# Fitting a minibinder to a helical face of a PAP2 family phosphatase

A surface that mixes greasy side chains with charged ones poses two problems: a binder has to cover the nonpolar parts closely, and it has to do so without stranding a charge away from water or a partner. The surface here was a largely helical face of a PAP2 family phosphatase from Paeniroseomonas aquatica, and the binder was a 68-residue miniprotein.

Target sequence: METPIRERGLRQNEFESQTAATSLTSSTFSGHCLQGIVAGCAVFEVWQHNNLLRSADSAACLAQFSVDIGDRRVFAGVHYPTDNVASWILAMNLIPHIFKEPEPILKFAKFAITERSHVYKELQKRATATVALTKPIAALDAALSI

Starting binder: SSLRIVIEAGDDVRVVRFDDEDVSPEENKDIARDLKRLMRQLDGDRSTLVVTEDRDGNLTVRITVEVN

Folding the sequences together gives this model.
């Protein structure tokens, strides 16, 4: 039943190739941030395919779960906010390779990041006052197509 | 320690792994608890969630969704 590739198409080659965008930051990726988004996307895909997403509130709760995993680590002081930026960019690039119908998944991930992440909102508030954030935020906005 | 989330709906299987070694077992348990709460909010009547832990503290959360 399970596939021989780490279960959901997170192929080592694709993951390594897409993390080569590390020139964007001086920070590392947040593994839990990345995997939190992918976990939320996996739940979203299954629920959508089976007509189980019955309300906007359900999608919002799932979105909140998806970003809370990475946000909590920033608030605990074990990751920089730009680690989450790097992980979100990677997630947006991996989704078309992981999921069969990526367009609704990309819209869900974009919604989760932009509408439910407290770290994202704080970064946007600080973007004009902190030069070190200009490039990472511009790269993220490009990955989100906004 | 690690956390594995397995989502099954009929023949459709998704697995997500949190293999980050800098994460404590307590943080992985927090994720599992949040996921339990989430499943109850999404549709508790159609899904079941079972958490297992091996002797090394590695968690597996298995979510099985009833499909019609």
């Amino acid at each position: 039943m399970e596939t021989p590739i780490r279960e959901r198409g997170l192929r080592q080659n694709e993951f390594e190739s897409q993390t080569a965008a590390t020139s964007l930051t001086s920070s590392t990726f947040s593994g839990h941030c990345l995997q939190g988004i992918v976990a939320g996307c996996a739940v979203f895909e299954v629920w959508q395919h089976n007509n189980l997403l019955r309300s906007a509130d359900s999608a919002a709760c799932l979105a909140q779960f998806s970003v809370d995993i990475g946000d909590r680590r920033v608030f605990a002081g074990v990751h920089y906010p730009t680690d989450n930026v790097a992980s979100w960019i990677l997630a947006m690039n991996l989704i078309p390779h992981i999921f069969k119908e990526p367009e609704p998944i990309l819209k869900f991930a974009k919604f989760a990041i932009t509408e439910r992440s407290h770290v994202y909102k704080e970064l946007q508030k600080r973007a004009t006052a902190t030069v070190a954030l200009t490039k990472p935020i511009a790269a993220l906005d490009a990955a989100l197509s906004i | 320690s690690s956390l594995r989330i397995v989502i099954e709906a009929g023949d459709d299987v998704r697995v997500v792994r949190f293999d980050d070694e800098d994460v404590s077992p307590e943080e992985n348990k927090d994720i599992a608890r949040d996921l339990k709460r989430l499943m109850r909010q999404l549709d508790g009547d159609r899904s079941t969630l079972v958490v297992t832990e091996d002797r090394d503290g590695n968690l597996t959360v298995r979510i099985t969704v009833e499909v019609n």

Every structure and binding outcome described here was predicted by computer, and none was measured. Each step made substitutions in the running best, initially the starting binder, and was compared with it.

## Step 1: I7V

I7V was predicted to weaken binding. In the binder's first strand, I7 had rested against target A42, V43 and V46. Valine, one carbon shorter, reached only V46. Small contact changes appeared elsewhere, but poorer coverage of this nonpolar patch was the likely cost. I7 stayed.

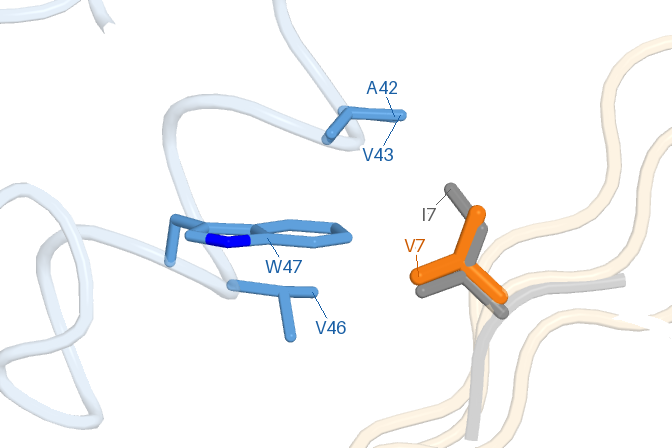
I7V beside target A42, V43, V46 and W47, with the old side chain gray, the new one orange and target residues blue. Each close-up shows one of several predicted models, with close polar atoms joined by dashes; the discussion ignores those that don't recur across predictions.

## Step 2: D34R+Q41R

Predicted affinity increased with D34R+Q41R, which became the running best. Both positions lay in the binder's helix. D34 had formed a salt bridge with target R72; R34 paired with target D68 instead and still lay against F65. That put it near the like charge of R72, but binder D30 now bridged to that arginine. Q41 had only grazed target S58 and C61, whereas R41 paired with target D57. Either substitution could have supplied the gain.

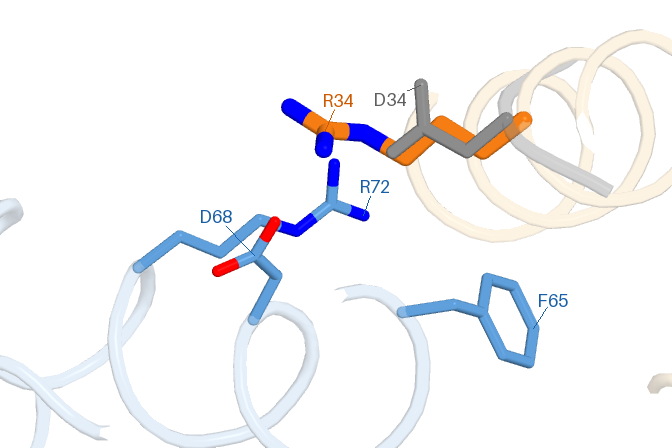
D34R with target F65, D68 and R72.

## Step 3: L42F+V65I

L42F+V65I scored below the running best. At binder helix position 42, phenylalanine kept leucine's contacts with target W47 and S58 and added L53. In the fourth strand, I65 extended from target W47 to V46, N50 and L52, while binder S47 lost touch with W47. The added contacts did not explain the decline, and neither substitution was kept.

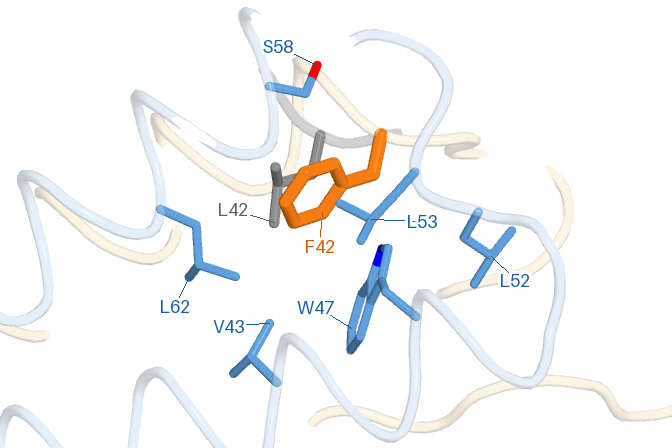
L42F among target V43, W47, L52, L53, S58 and L62.

## Step 4: R14H+D19T+D43M

With R14H+D19T+D43M, the binder was far less likely to bind, by the model, and could not be placed reliably. R14, in its second strand, had paired with target E45, and loop residue D43 with target R54; D19 had no consistent partner. Mostly neutral histidine and uncharged methionine would be poor replacements in those salt bridges, though the blame could not be divided.

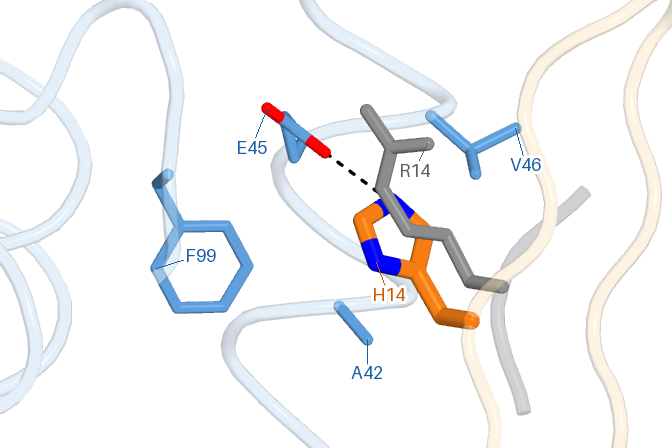
R14H with target A42, E45, V46 and F99.

## Step 5: L38D

L38D was predicted to weaken binding sharply, and no dependable complex emerged. Binder L38 had projected from the helix onto target C61, L62 and F65. A carboxylate there would probably have had to shed its water with no positive partner to compensate.

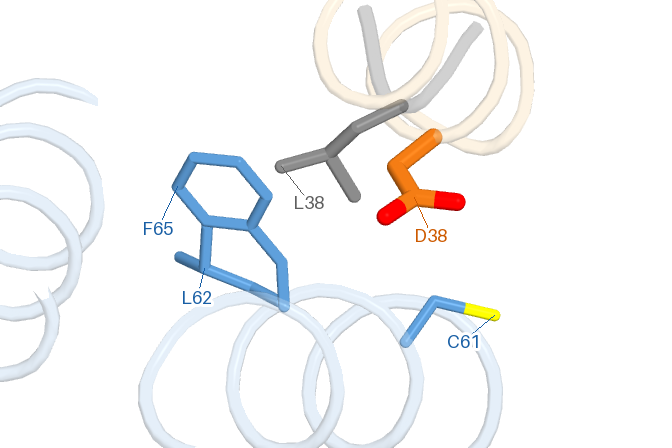
L38D facing target C61, L62 and F65.

## Step 6: R46Y

R46Y was inferior by the score. Arginine and tyrosine at this binder loop position both leaned on target L52, so the ring found no new partner. Binder R14 even gained contacts with target I98 and F99. The contacts left the result unexplained, and R46 was retained.

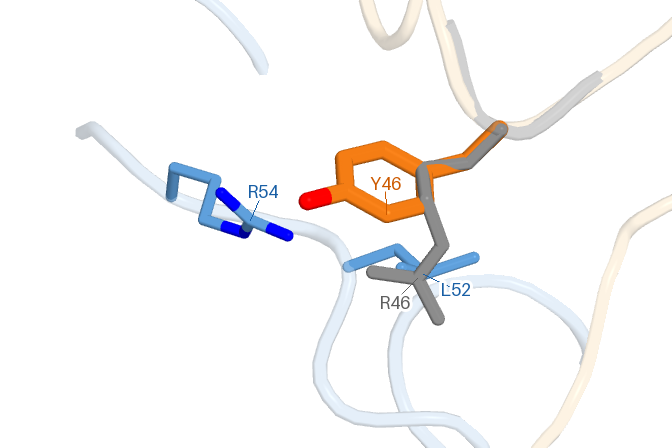
R46Y near target L52 and R54, with the old binder laid onto the new pose.

## Step 7: R14N+V23A+L38M

Predicted affinity fell steeply with R14N+V23A+L38M. Short, neutral N14 gave up the salt bridge to target E45. In the loop before the binder's helix, A23 scarcely reached target H32, which V23 had covered, and binder F18 lost H32 too. M38 preserved leucine's contacts with target C61, L62 and F65, making the other two substitutions the likelier, though unproven, causes.

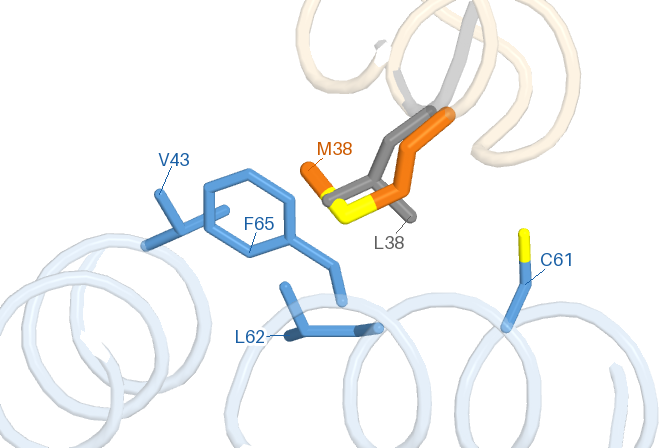
L38M with target V43, C61, L62 and F65, the old binder superposed on the new pose.

## Step 8: L35F+L38F

L35F+L38F scored far below the running best. Both leucines had met target F65 from the binder's helix. F35 held that contact and added target V43, but F38 touched only C61 and L62, and binder R34 also lost F65. Two rigid rings a turn apart may have been too bulky to settle around the target's own ring.

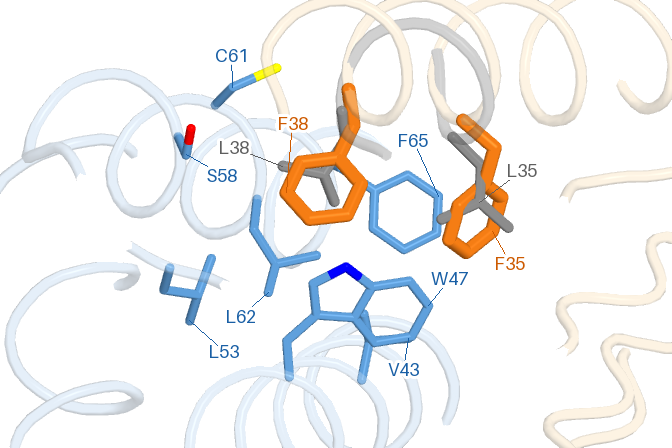
L35F+L38F near target V43, C61, L62 and F65, with the old binder laid onto the new pose.

## Step 9: D12K

D12K was predicted to strengthen binding and joined the running best. In the binder's second strand, D12 had made no lasting contact. Lysine lay along target E45 and formed a salt bridge with it, plausibly turning an unhelpful negative charge into an attraction. Nearby, binder R14 gained a hydrogen bond to the backbone of target I98 and contact with F99.

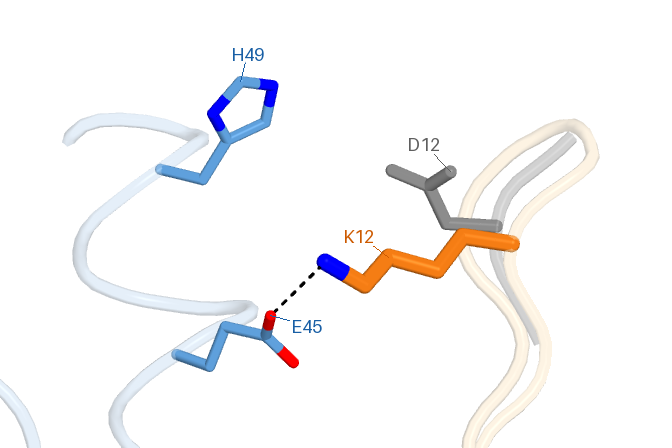
D12K with target E45 and H49.

## Step 10: V13T+D43M

V13T+D43M was far inferior by the score, and its position on the target was uncertain. Binder V13, in the second strand, had no regular target partner, and D43 now only brushed target W47 and L52. Lost contacts therefore explained little. A disturbance of the binder's own strand or loop was possible.

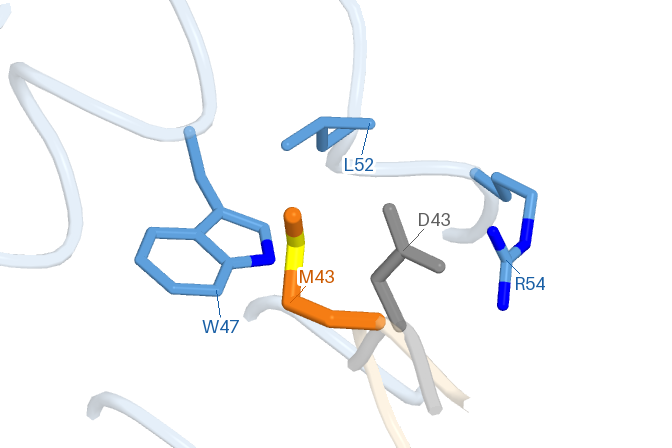
D43M near target W47, L52 and R54, with the variant laid onto the earlier design's pose.

## Step 11: R14K+D22N

R14K+D22N made the binder much less likely to bind, by the model. K14 still met target A42 and E45 but lost F99 and the hydrogen bond to the I98 backbone, while binder K12 lost its bridge to E45. Lysine kept the charge without arginine's broad, flat hydrogen-bonding group. In the binder's loop, D22N also removed a salt bridge with target R73, so the cause remained ambiguous.

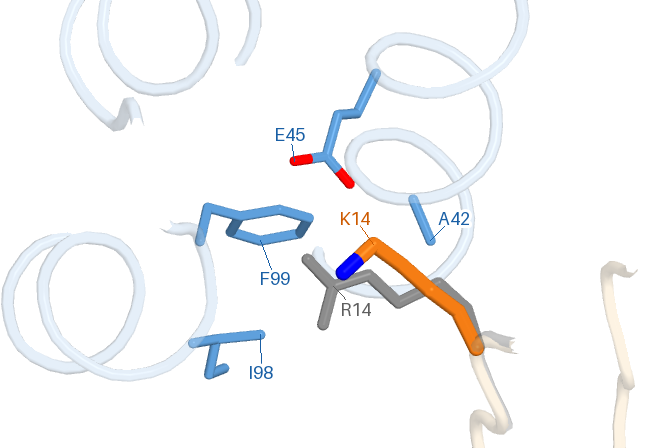
R14K with target A42, E45, I98 and F99.

## Step 12: D43M

D43M alone caused a large decrease in predicted affinity and left no trustworthy pose. It was thus sufficient to account for steps 4 and 10, whatever its companions had done. The faint contacts of binder D43 with target W47 and L52 did not explain this. Aspartate often stabilizes the turn at the end of a helix, and may have done so here.

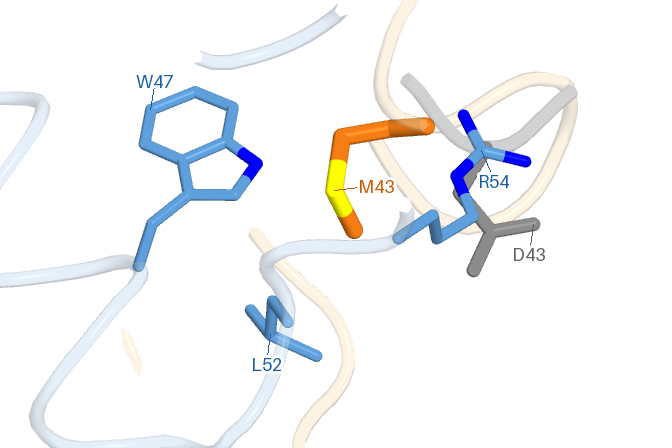
D43M beside target W47, L52 and R54.

## Step 13: F18Y+D20E+E27D

F18Y+D20E+E27D scored far below the running best, with no reliable binding arrangement. Binder F18, in the second strand, had nestled among target H32, Q35, G36, A39 and I69, where an added hydroxyl might not fit. Shortening E27 in the binder's helix could have broken its bridge to target R73, while loop residue D20 had been only marginally engaged. Their effects could not be separated.

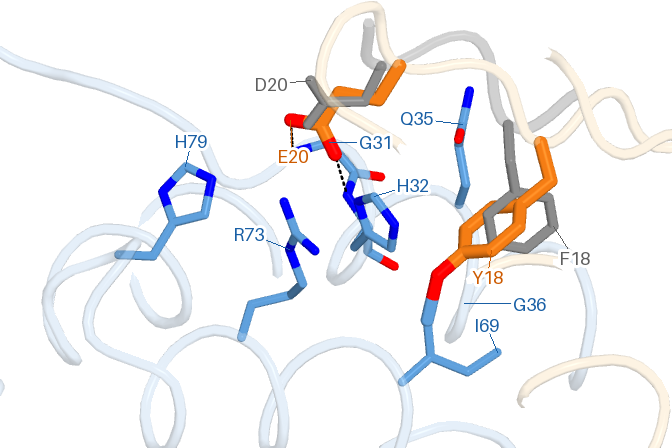
F18Y+D20E near target H32, Q35, G36, I69 and R73.

## Step 14: R14L+D30F+R46L

R14L+D30F+R46L was predicted to weaken binding greatly, and the model could not settle on a complex. Three charged binder residues became nonpolar. L14 could reproduce neither the bridge to target E45 nor the hydrogen bond to I98, and F30 could not form a salt bridge with target R72. R46 had rested on target L52. The lost polar pairings were a plausible shared cause.

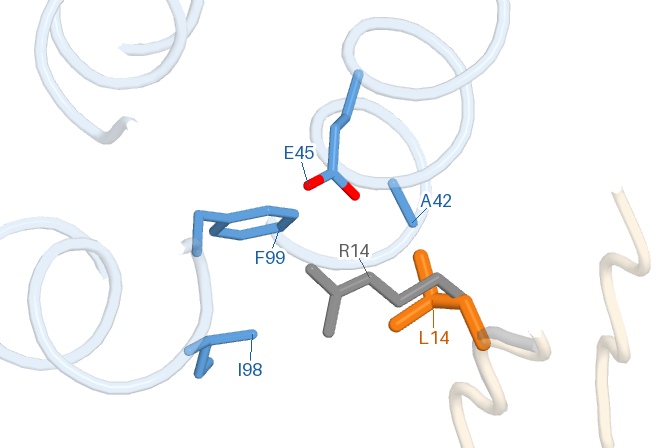
R14L with target A42, E45, I98 and F99, the variant superposed on the earlier design's pose.

## Step 15: R14K+D43M+T64I

Predicted affinity dropped heavily with R14K+D43M+T64I, and the pose was unresolved. R14K again replaced the arginine that had linked target E45, I98 and F99, while T64 in the binder's fourth strand had no stable target contact. Since D43M had been so costly alone, little could be learned about the other two.

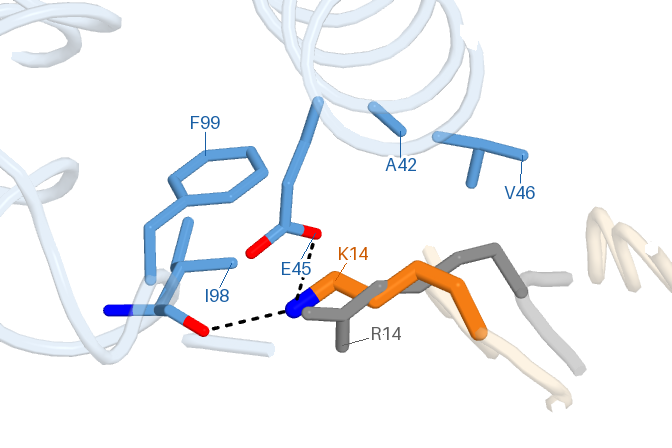
R14K near target A42, E45, V46, I98 and F99.

## Step 16: D22N

D22N scored about level with the running best and was not adopted. The binder's salt bridge to target R73 dwindled to a glancing contact at no evident cost, perhaps because binder E27 could also pair with R73. This pointed to R14K as the main liability in step 11.

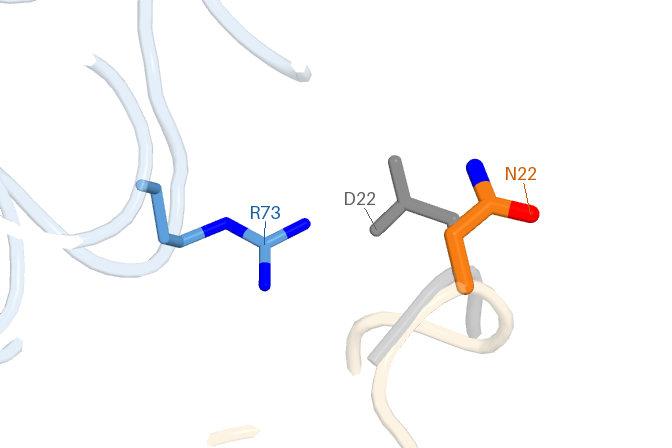
D22N beside target R73.

## Step 17: V23K+E27W+L38V

V23K+E27W+L38V was superior by the score and became the running best. In the binder's helix, W27 exchanged the salt bridge with target R73 for contact with R72, R73 and A76, plus a backbone hydrogen bond to R72. A broad indole ring suits arginine's flat charged end and aliphatic stem, making this a plausible, though not isolated, source of the gain.

V38 stayed nonpolar and kept target L62 and F65, releasing C61. K23 gave up valine's contact with target H32. Binder N28 also lost a hydrogen bond to H32, and binder F18 no longer touched target I69.

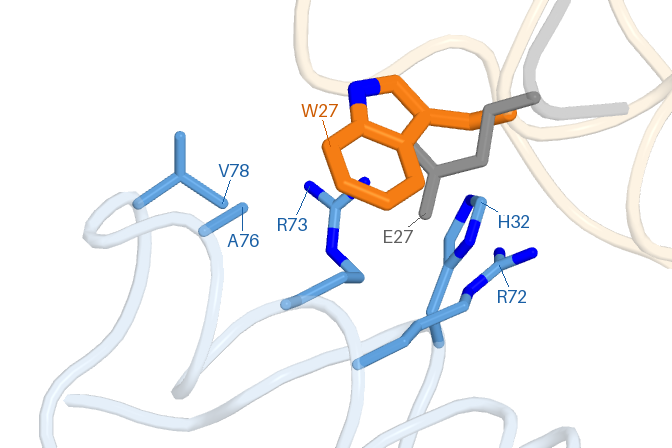
E27W with target H32, R72, R73, A76 and V78.

## Step 18: I31L

I31L was far less likely to bind, by the model, and yielded no credible pose. Binder I31 had fitted against target F65 and I69 from the helix. Leucine is equally large and similarly greasy but branches farther from the backbone, so shape seemed to matter here. I31 stayed.

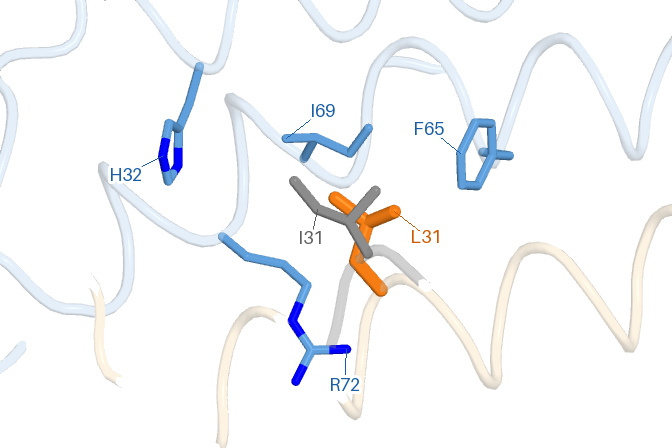
I31L among target H32, F65, I69 and R72.

## What this target wants from a binder

The best design overall came from step 17 and carried D12K+V23K+E27W+D34R+L38V+Q41R. It scored far above the starting binder, with a confidently predicted interface.

Final binder: SSLRIVIEAGDKVRVVRFDDEDKSPEWNKDIARRLKRVMRRLDGDRSTLVVTEDRDGNLTVRITVEVN

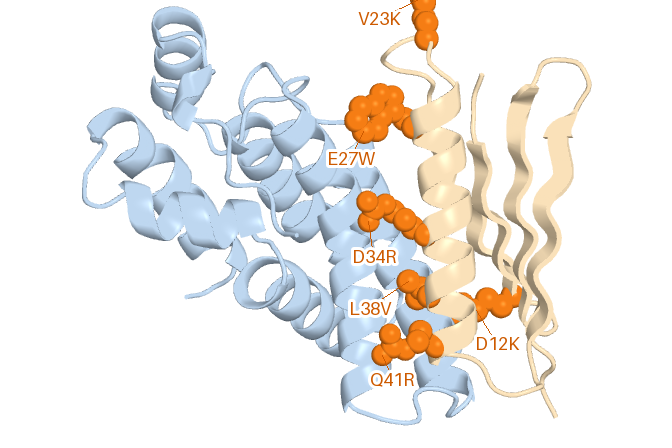
The final complex, with the target pale blue, the binder pale orange and side chains that differ from the start as orange spheres.

The predictions favored a closely fitted nonpolar center. On the binder's helix, this meant isoleucine at 31 against target F65 and I69, and aliphatic residues at 35, 38 and 42 along target F65, L62 and W47. On the strands, I7 covered target A42, V43 and V46, while F18 lay against target H32, Q35, G36 and A39.

Around that center, they favored lysine at binder position 12 and arginine at 14, both facing target E45, with the arginine also reaching I98 and F99. Near target D68, R72 and R73, the best design offered R34, D30 and W27, respectively, although none was tested alone. Binder R41 ended against target C61, without its earlier bridge to D57.

The predictions argued against a carboxylate at binder position 38, phenylalanines at both 35 and 38, valine at 7, leucine at 31, tyrosine at 46 and methionine in place of D43. Every variant that replaced R14 also scored far lower, always alongside other substitutions. Keeping a side chain's size or charge was no guarantee of keeping predicted affinity, and neither was adding contacts.